# Designing an antibody Fv against the heme-degrading monooxygenase HmoA

The starting design is an antibody Fv that sits against a largely helical face of HmoA, a heme-degrading monooxygenase from Actinomycetes. None of these antibodies has been made or assayed, so every structure and binding effect is a prediction.

Target: MIVTVFRQRTRDGVEEEYRDIGAGVIAAAQSVPGLISFKRFRADDGENCTIVEFEDEASHNRWLAHPVHRDAMRRGRHDYFVDYTITVCQALRVLRQAPQQHVELLDD

Starting design: VH: QVQLVQSGAEVKKPGSSVKVSCKASGYNFQALLASWVRQAPGQGLEWIGGIIAVFDYTNYNAKFQGRVTITVDKSTTTAYMELSSLRSEDTAVYFCARLFFRYSTNELYVWGQGTTVTVSS VL: DIQMTQSPSSLSASVGDRVTITCKASQSIGHRLAWYQQKPGKAPKFLIYATHIRPSGVPDRFSGSGSGTDFTLTISSLQPEDFATYFCQQALFQPPTFGQGTKLEIK

Numbering runs sequentially along each chain, and antibody residues are marked heavy or light. CDR-H2 supplies most of the initial contact. Heavy F55 nestles among target I21, G24, V25, V68, D71, A72 and R75, flanked by heavy I52, V54 and Y57. Heavy A31, L33, F101 and T105 line the target helix from R19 to A27, while light R32 and Q94 reach target Q30 and S31. Each step is compared with the reference, the best design so far, and only improvements are carried forward.

1. Does heavy I52L improve or worsen binding? It is predicted to worsen it. The isoleucine rests on target G24, A27 and A28, small residues that let a side chain approach the helix closely. Leucine branches differently and may fit less well, but the variant cannot be placed reliably enough to tell.

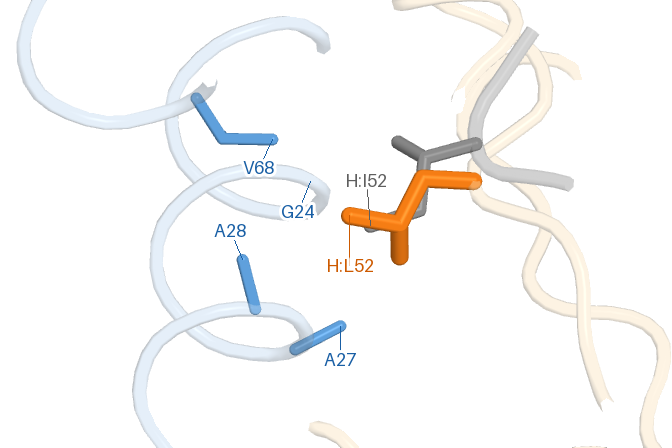
Heavy I52L, with the old side chain gray, the new one orange, and target G24, A27, A28 and V68 blue. In every panel, a dashed line is a polar contact in that particular model; the text counts only contacts that most of the models share.

2. How does light R32F compare with the reference? It probably underperforms it. The arginine donates a hydrogen bond to target Q30, which phenylalanine cannot do. That loss is a plausible cause, although the variant's position on the target is uncertain.

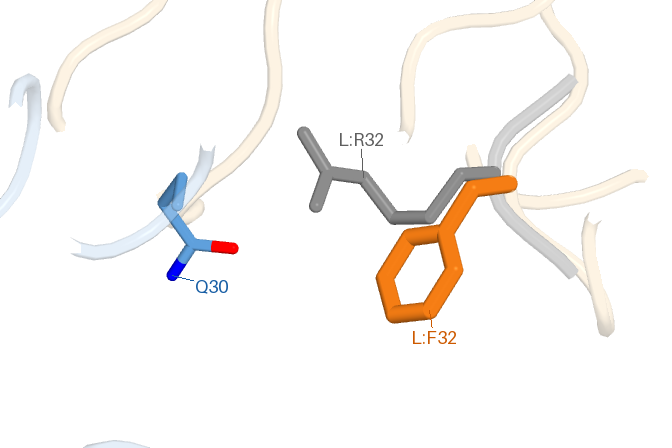
Light R32F beside target Q30, with the variant laid onto the earlier pose.

3. Would heavy Q30H + Y57I be worth keeping? No, predicted binding declines. Heavy Q30 has no lasting contact, whereas heavy Y57 lies against target H66 and V68. Suspicion falls on the lost aromatic ring, but the mutations come together and yield no dependable structure.

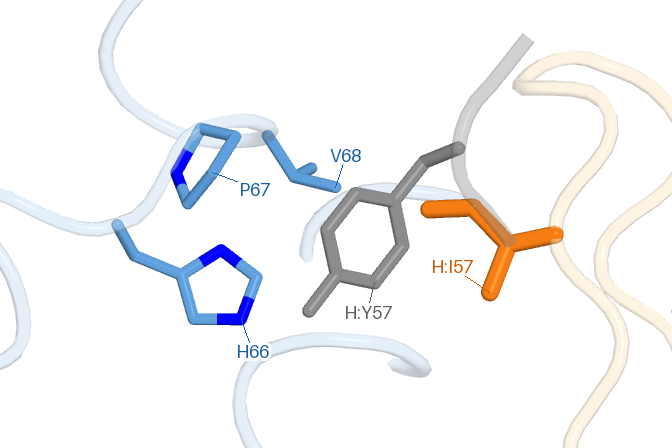
Heavy Y57I with target H66, P67 and V68.

4. If heavy L33V + Y57F were the only difference, would binding stay the same? No, it is expected to decrease. Valine shortens a side chain that meets target A27, and phenylalanine removes the hydroxyl from the ring beside target H66 and V68. Either loss could matter, and the new contacts cannot be read with confidence.

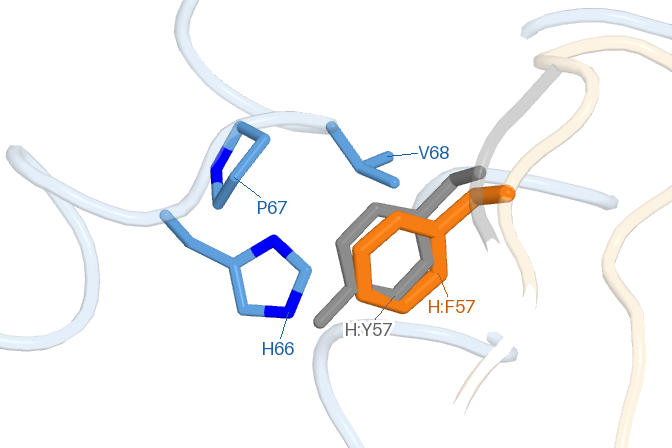
Heavy Y57F with target H66, P67 and V68.

5. Does light P95G help or hurt binding? It is predicted to help, and the variant becomes the reference. Neither residue holds a contact with the target, so direct contacts do not explain the gain. The antibody shifts on the target, perhaps because replacing rigid proline with glycine lets CDR-L3 settle differently.

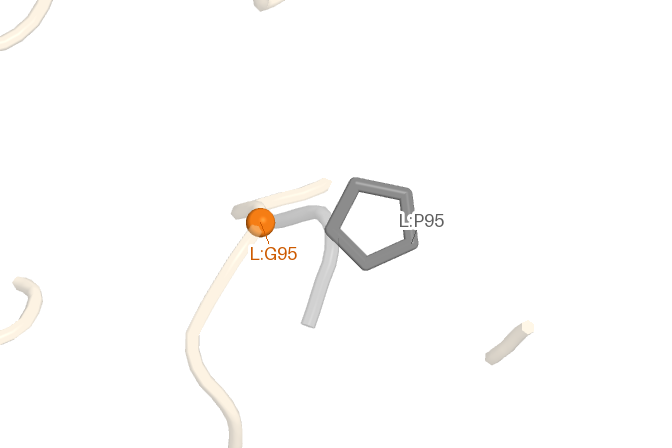
Light P95G, with the old binder laid onto the new pose and no target residue close enough to draw.

6. How does heavy N28R + F101T fare against the reference? It probably outperforms it, and both mutations are kept. In the reference's shifted pose, heavy N28 hydrogen-bonds to target D20. Arginine reaches both target E16 and D20 with salt bridges, a natural match for this acidic patch. Threonine retains the phenylalanine's contact with target A23, which heavy L33 now also meets. Charge pairing is the likeliest explanation, though neither mutation is tried alone.

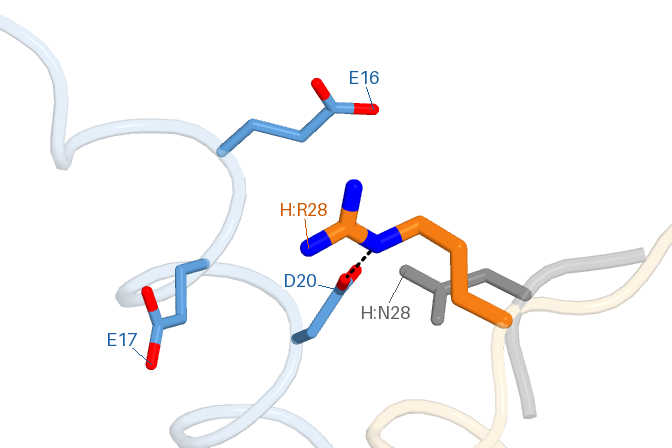
Heavy N28R with target E16, E17 and D20.

7. Is heavy I52P worth adopting? No, predicted binding falls sharply, and no trustworthy pose emerges. Proline may cover target G24, A27 and A28 poorly and may also distort the CDR-H2 backbone. Together with step 1, this suggests that the site depends on isoleucine's particular shape.

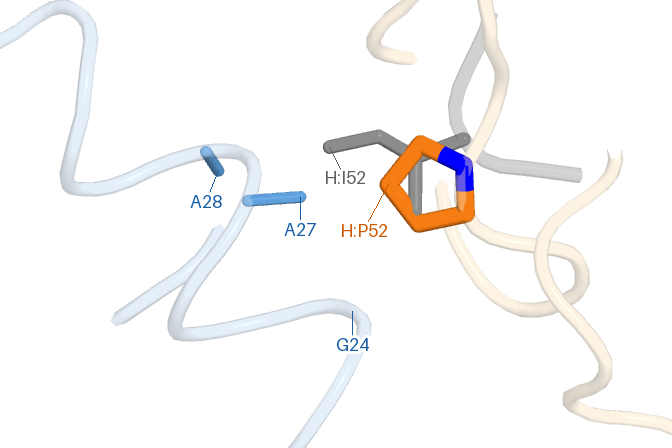
Heavy I52P with target G24, A27 and A28.

8. Would binding stay the same with heavy A31S alone? Yes, it is predicted to stay about level, so the reference stands. Alanine sits against target D20, while serine only grazes it. The antibody moves and heavy Q30 takes up contact with target D20, possibly compensating.

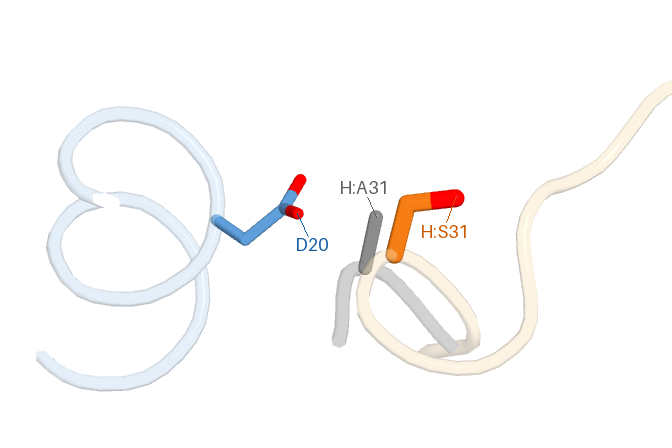
Heavy A31S with target D20.

9. Does heavy L33A + light R32Q strengthen or weaken binding? It is predicted to weaken it greatly. The leucine's contact with target A23 gives way to a faint touch on A27. The arginine, which here only brushes target Q30 and I36, becomes a glutamine with no stable contact, and the pose changes. Shortening both side chains may remove support on both sides of the interface, but their shares cannot be separated.

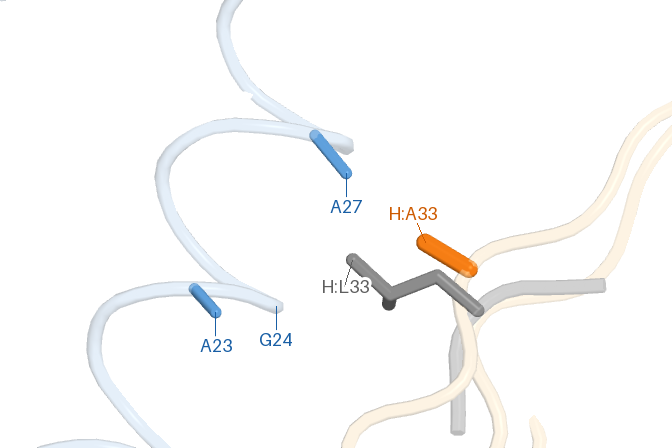
Heavy L33A with target A23, G24 and A27.

10. How does light L92G measure up to the reference? It probably does better, and it becomes the new reference. Leucine and glycine both merely skim target Q30, so the benefit seems to come from the antibody repositioning. Heavy T101 gains contact with target I26 and A27, and heavy Q30 replaces heavy A31 against target D20. Light Q94 loses its contact with target S31.

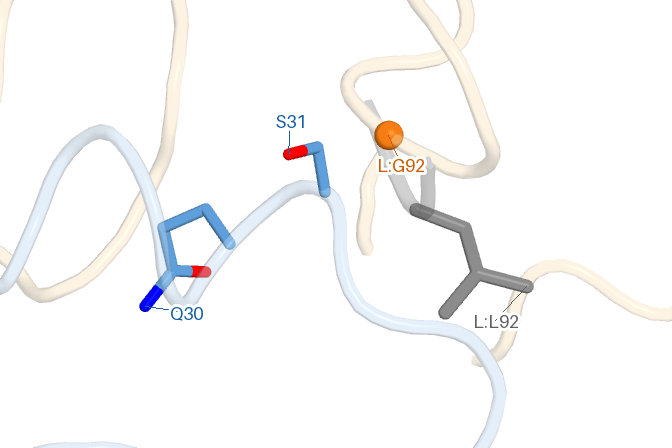
Light L92G near target Q30 and S31, with the old binder laid onto the new pose.

11. Would heavy Q30S + light G30Y + light A91G + light Q94E be worth keeping? Yes, predicted binding improves, and all four carry forward. Heavy S30 adds a hydrogen bond to target D20. Light Y30 reaches where glycine did not, lying against target I36 and E55 and hydrogen-bonding to the latter. Light E94 turns a glancing contact with target S31 into a close one with a backbone hydrogen bond, and also bonds to target H66. Light G91 gives up a marginal contact with target Q30. Elsewhere, heavy N106 bonds to the backbone of target A27, while heavy I52 leaves target A27 and A28, light F93 leaves target P33, and heavy R28 nears the like-charged target R19. The new polar contacts plausibly outweigh these costs, but no single mutation can take the credit.

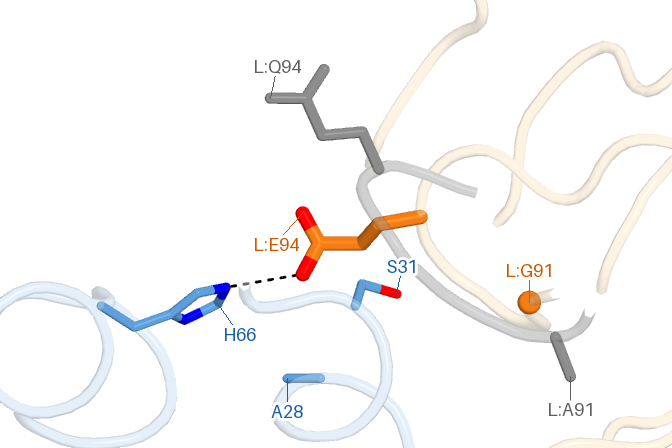
Light Q94E + A91G near target A28, S31 and H66, with the old binder laid onto the new pose.

12. Would binding be unchanged by heavy Y57L + heavy N106H + light Y30K + light R32M? No, it is expected to drop steeply. Heavy Y57 covers target H66, P67 and V68, whereas leucine only grazes A28 and V68. Heavy H106 loses the asparagine's hold on target A27 and Q30. Light K30 brushes target I36 and misses E55 despite its complementary charge. Light M32 cannot reproduce the arginine's hydrogen bonds to target Q30 and the backbone of L35 and I36. The antibody shifts, and the decline probably reflects several losses together.

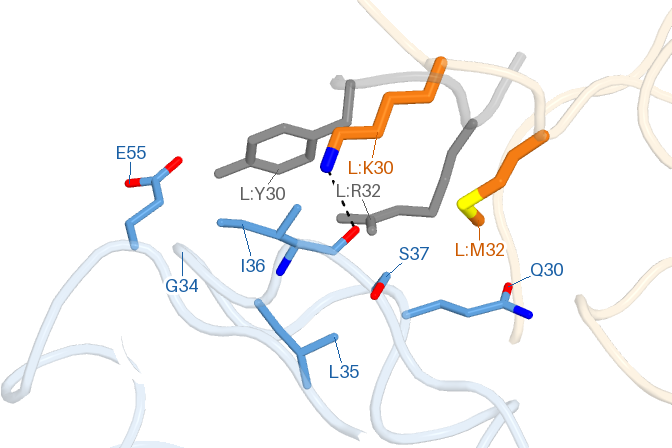
Light Y30K + R32M with target Q30, L35, I36 and E55.

13. Does heavy L33W + V54T improve or worsen binding? It worsens the computed binding. Tryptophan meets target A27 instead of A23. Threonine preserves the backbone hydrogen bond to target R75 but loses valine's nonpolar contact with I21. Although heavy Y57 gains a bond to target H66, heavy F55 loses target V25 and R75, and heavy R28 loses its salt bridge to target D20. Added bulk, added polarity or both may unsettle these neighbours.

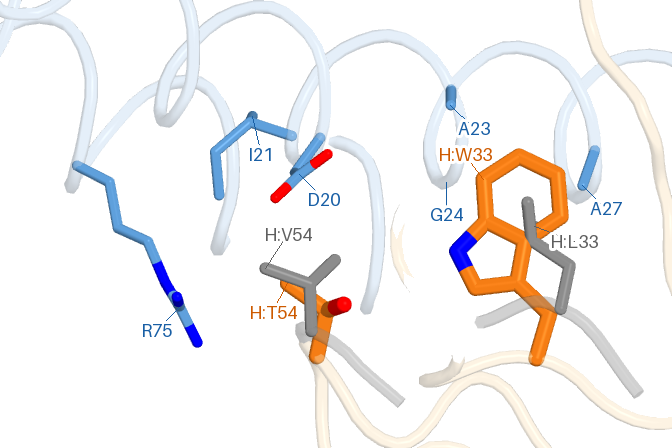
Heavy L33W + V54T with target I21, A23, A27 and R75.

14. How does heavy A31S + N106S compare with the reference? It probably matches it, and neither mutation is kept. Heavy position 31 stays at the fringe of target D20. Heavy S106 loses the bond to the target A27 backbone, and heavy S104 loses its bond to target F38, while heavy T101 replaces heavy L33 on target A23. The lost hydrogen bonds appear dispensable here.

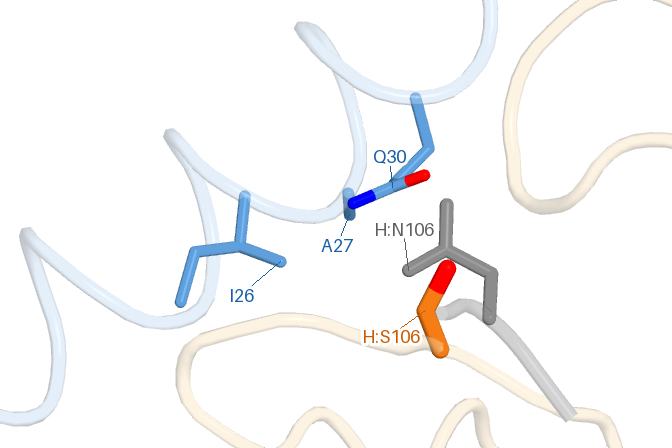
Heavy N106S with target I26, A27 and Q30.

15. Is heavy T105G worth adopting? Not especially, as predicted binding hardly changes. Threonine only skims target Q30, while glycine makes a backbone hydrogen bond to it. Heavy E107 also meets target Q30, and light Y30 reaches target L35. However, heavy S104 loses its bonds to target Q30 and F38, so the gains and losses may cancel.

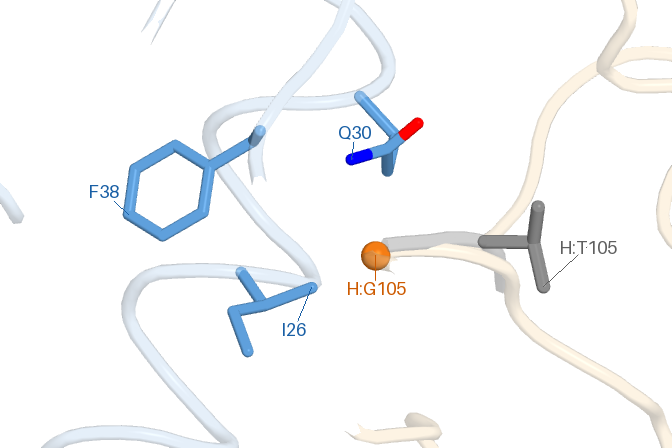
Heavy T105G near target I26, Q30 and F38, with the old binder laid onto the new pose.

16. If heavy T101W + Y109N were the only difference, would binding stay the same? Yes, it is expected to be about equal, and the reference remains. Tryptophan trades contact with target I26 and A27 for a backbone hydrogen bond to target Q30, while asparagine gives up the tyrosine's contact with target L106. As the pose adjusts, heavy F100 settles on target A23 and A27, and heavy A31 on target D20. This may offset the contacts also lost by heavy L33 and S104.

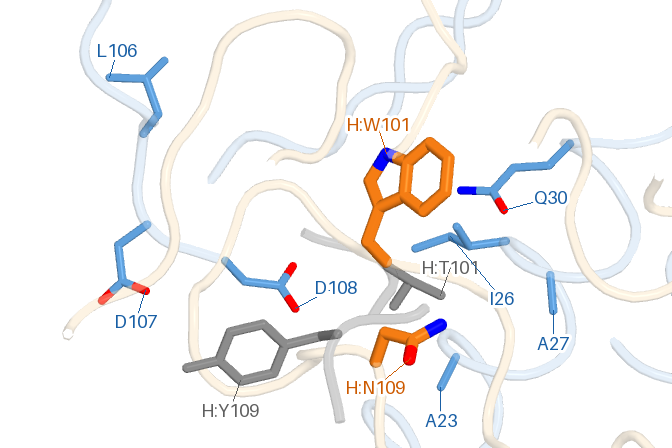
Heavy T101W + Y109N with target A23, I26, A27, Q30 and L106.

The best design overall comes from step 11 and is predicted to bind far better than the start. It carries heavy N28R + Q30S + F101T and light G30Y + A91G + L92G + Q94E + P95G.

Final design: VH: QVQLVQSGAEVKKPGSSVKVSCKASGYRFSALLASWVRQAPGQGLEWIGGIIAVFDYTNYNAKFQGRVTITVDKSTTTAYMELSSLRSEDTAVYFCARLFTRYSTNELYVWGQGTTVTVSS VL: DIQMTQSPSSLSASVGDRVTITCKASQSIYHRLAWYQQKPGKAPKFLIYATHIRPSGVPDRFSGSGSGTDFTLTISSLQPEDFATYFCQQGGFEGPTFGQGTKLEIK

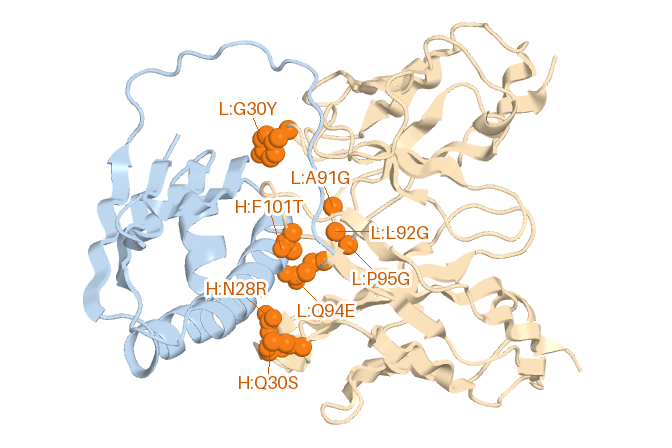
The final complex, with the target pale blue, the binder pale orange and side chains that differ from the start as orange spheres.

Against HmoA, the predictions favor a nonpolar and aromatic CDR-H2 core: heavy I52 over target G24, heavy V54 on target I21, heavy F55 between the helices, and heavy Y57 along target H66 to V68. Around it, they favor polar partners. Heavy R28 and S30 serve the acidic patch at target E16 and D20, light R32 bonds to target Q30 and nearby backbone, light Y30 to target E55, and light E94 to target S31 and H66. Glycine at light 92 and 95 helps, apparently by changing how the antibody sits. In the confidently modelled final interface, CDR-H3 and CDR-L2 also hold the target's tail from P99 to L106, though the steps scarcely probe this contact.

The predictions argue against leucine or proline at heavy 52 and against replacing light R32. Changes at heavy L33, V54 and Y57 also fare badly, though each is seen only in combination. Heavy 31 and the CDR-H3 positions tried are more forgiving, and there a hydrogen bond gained or lost need not change predicted binding.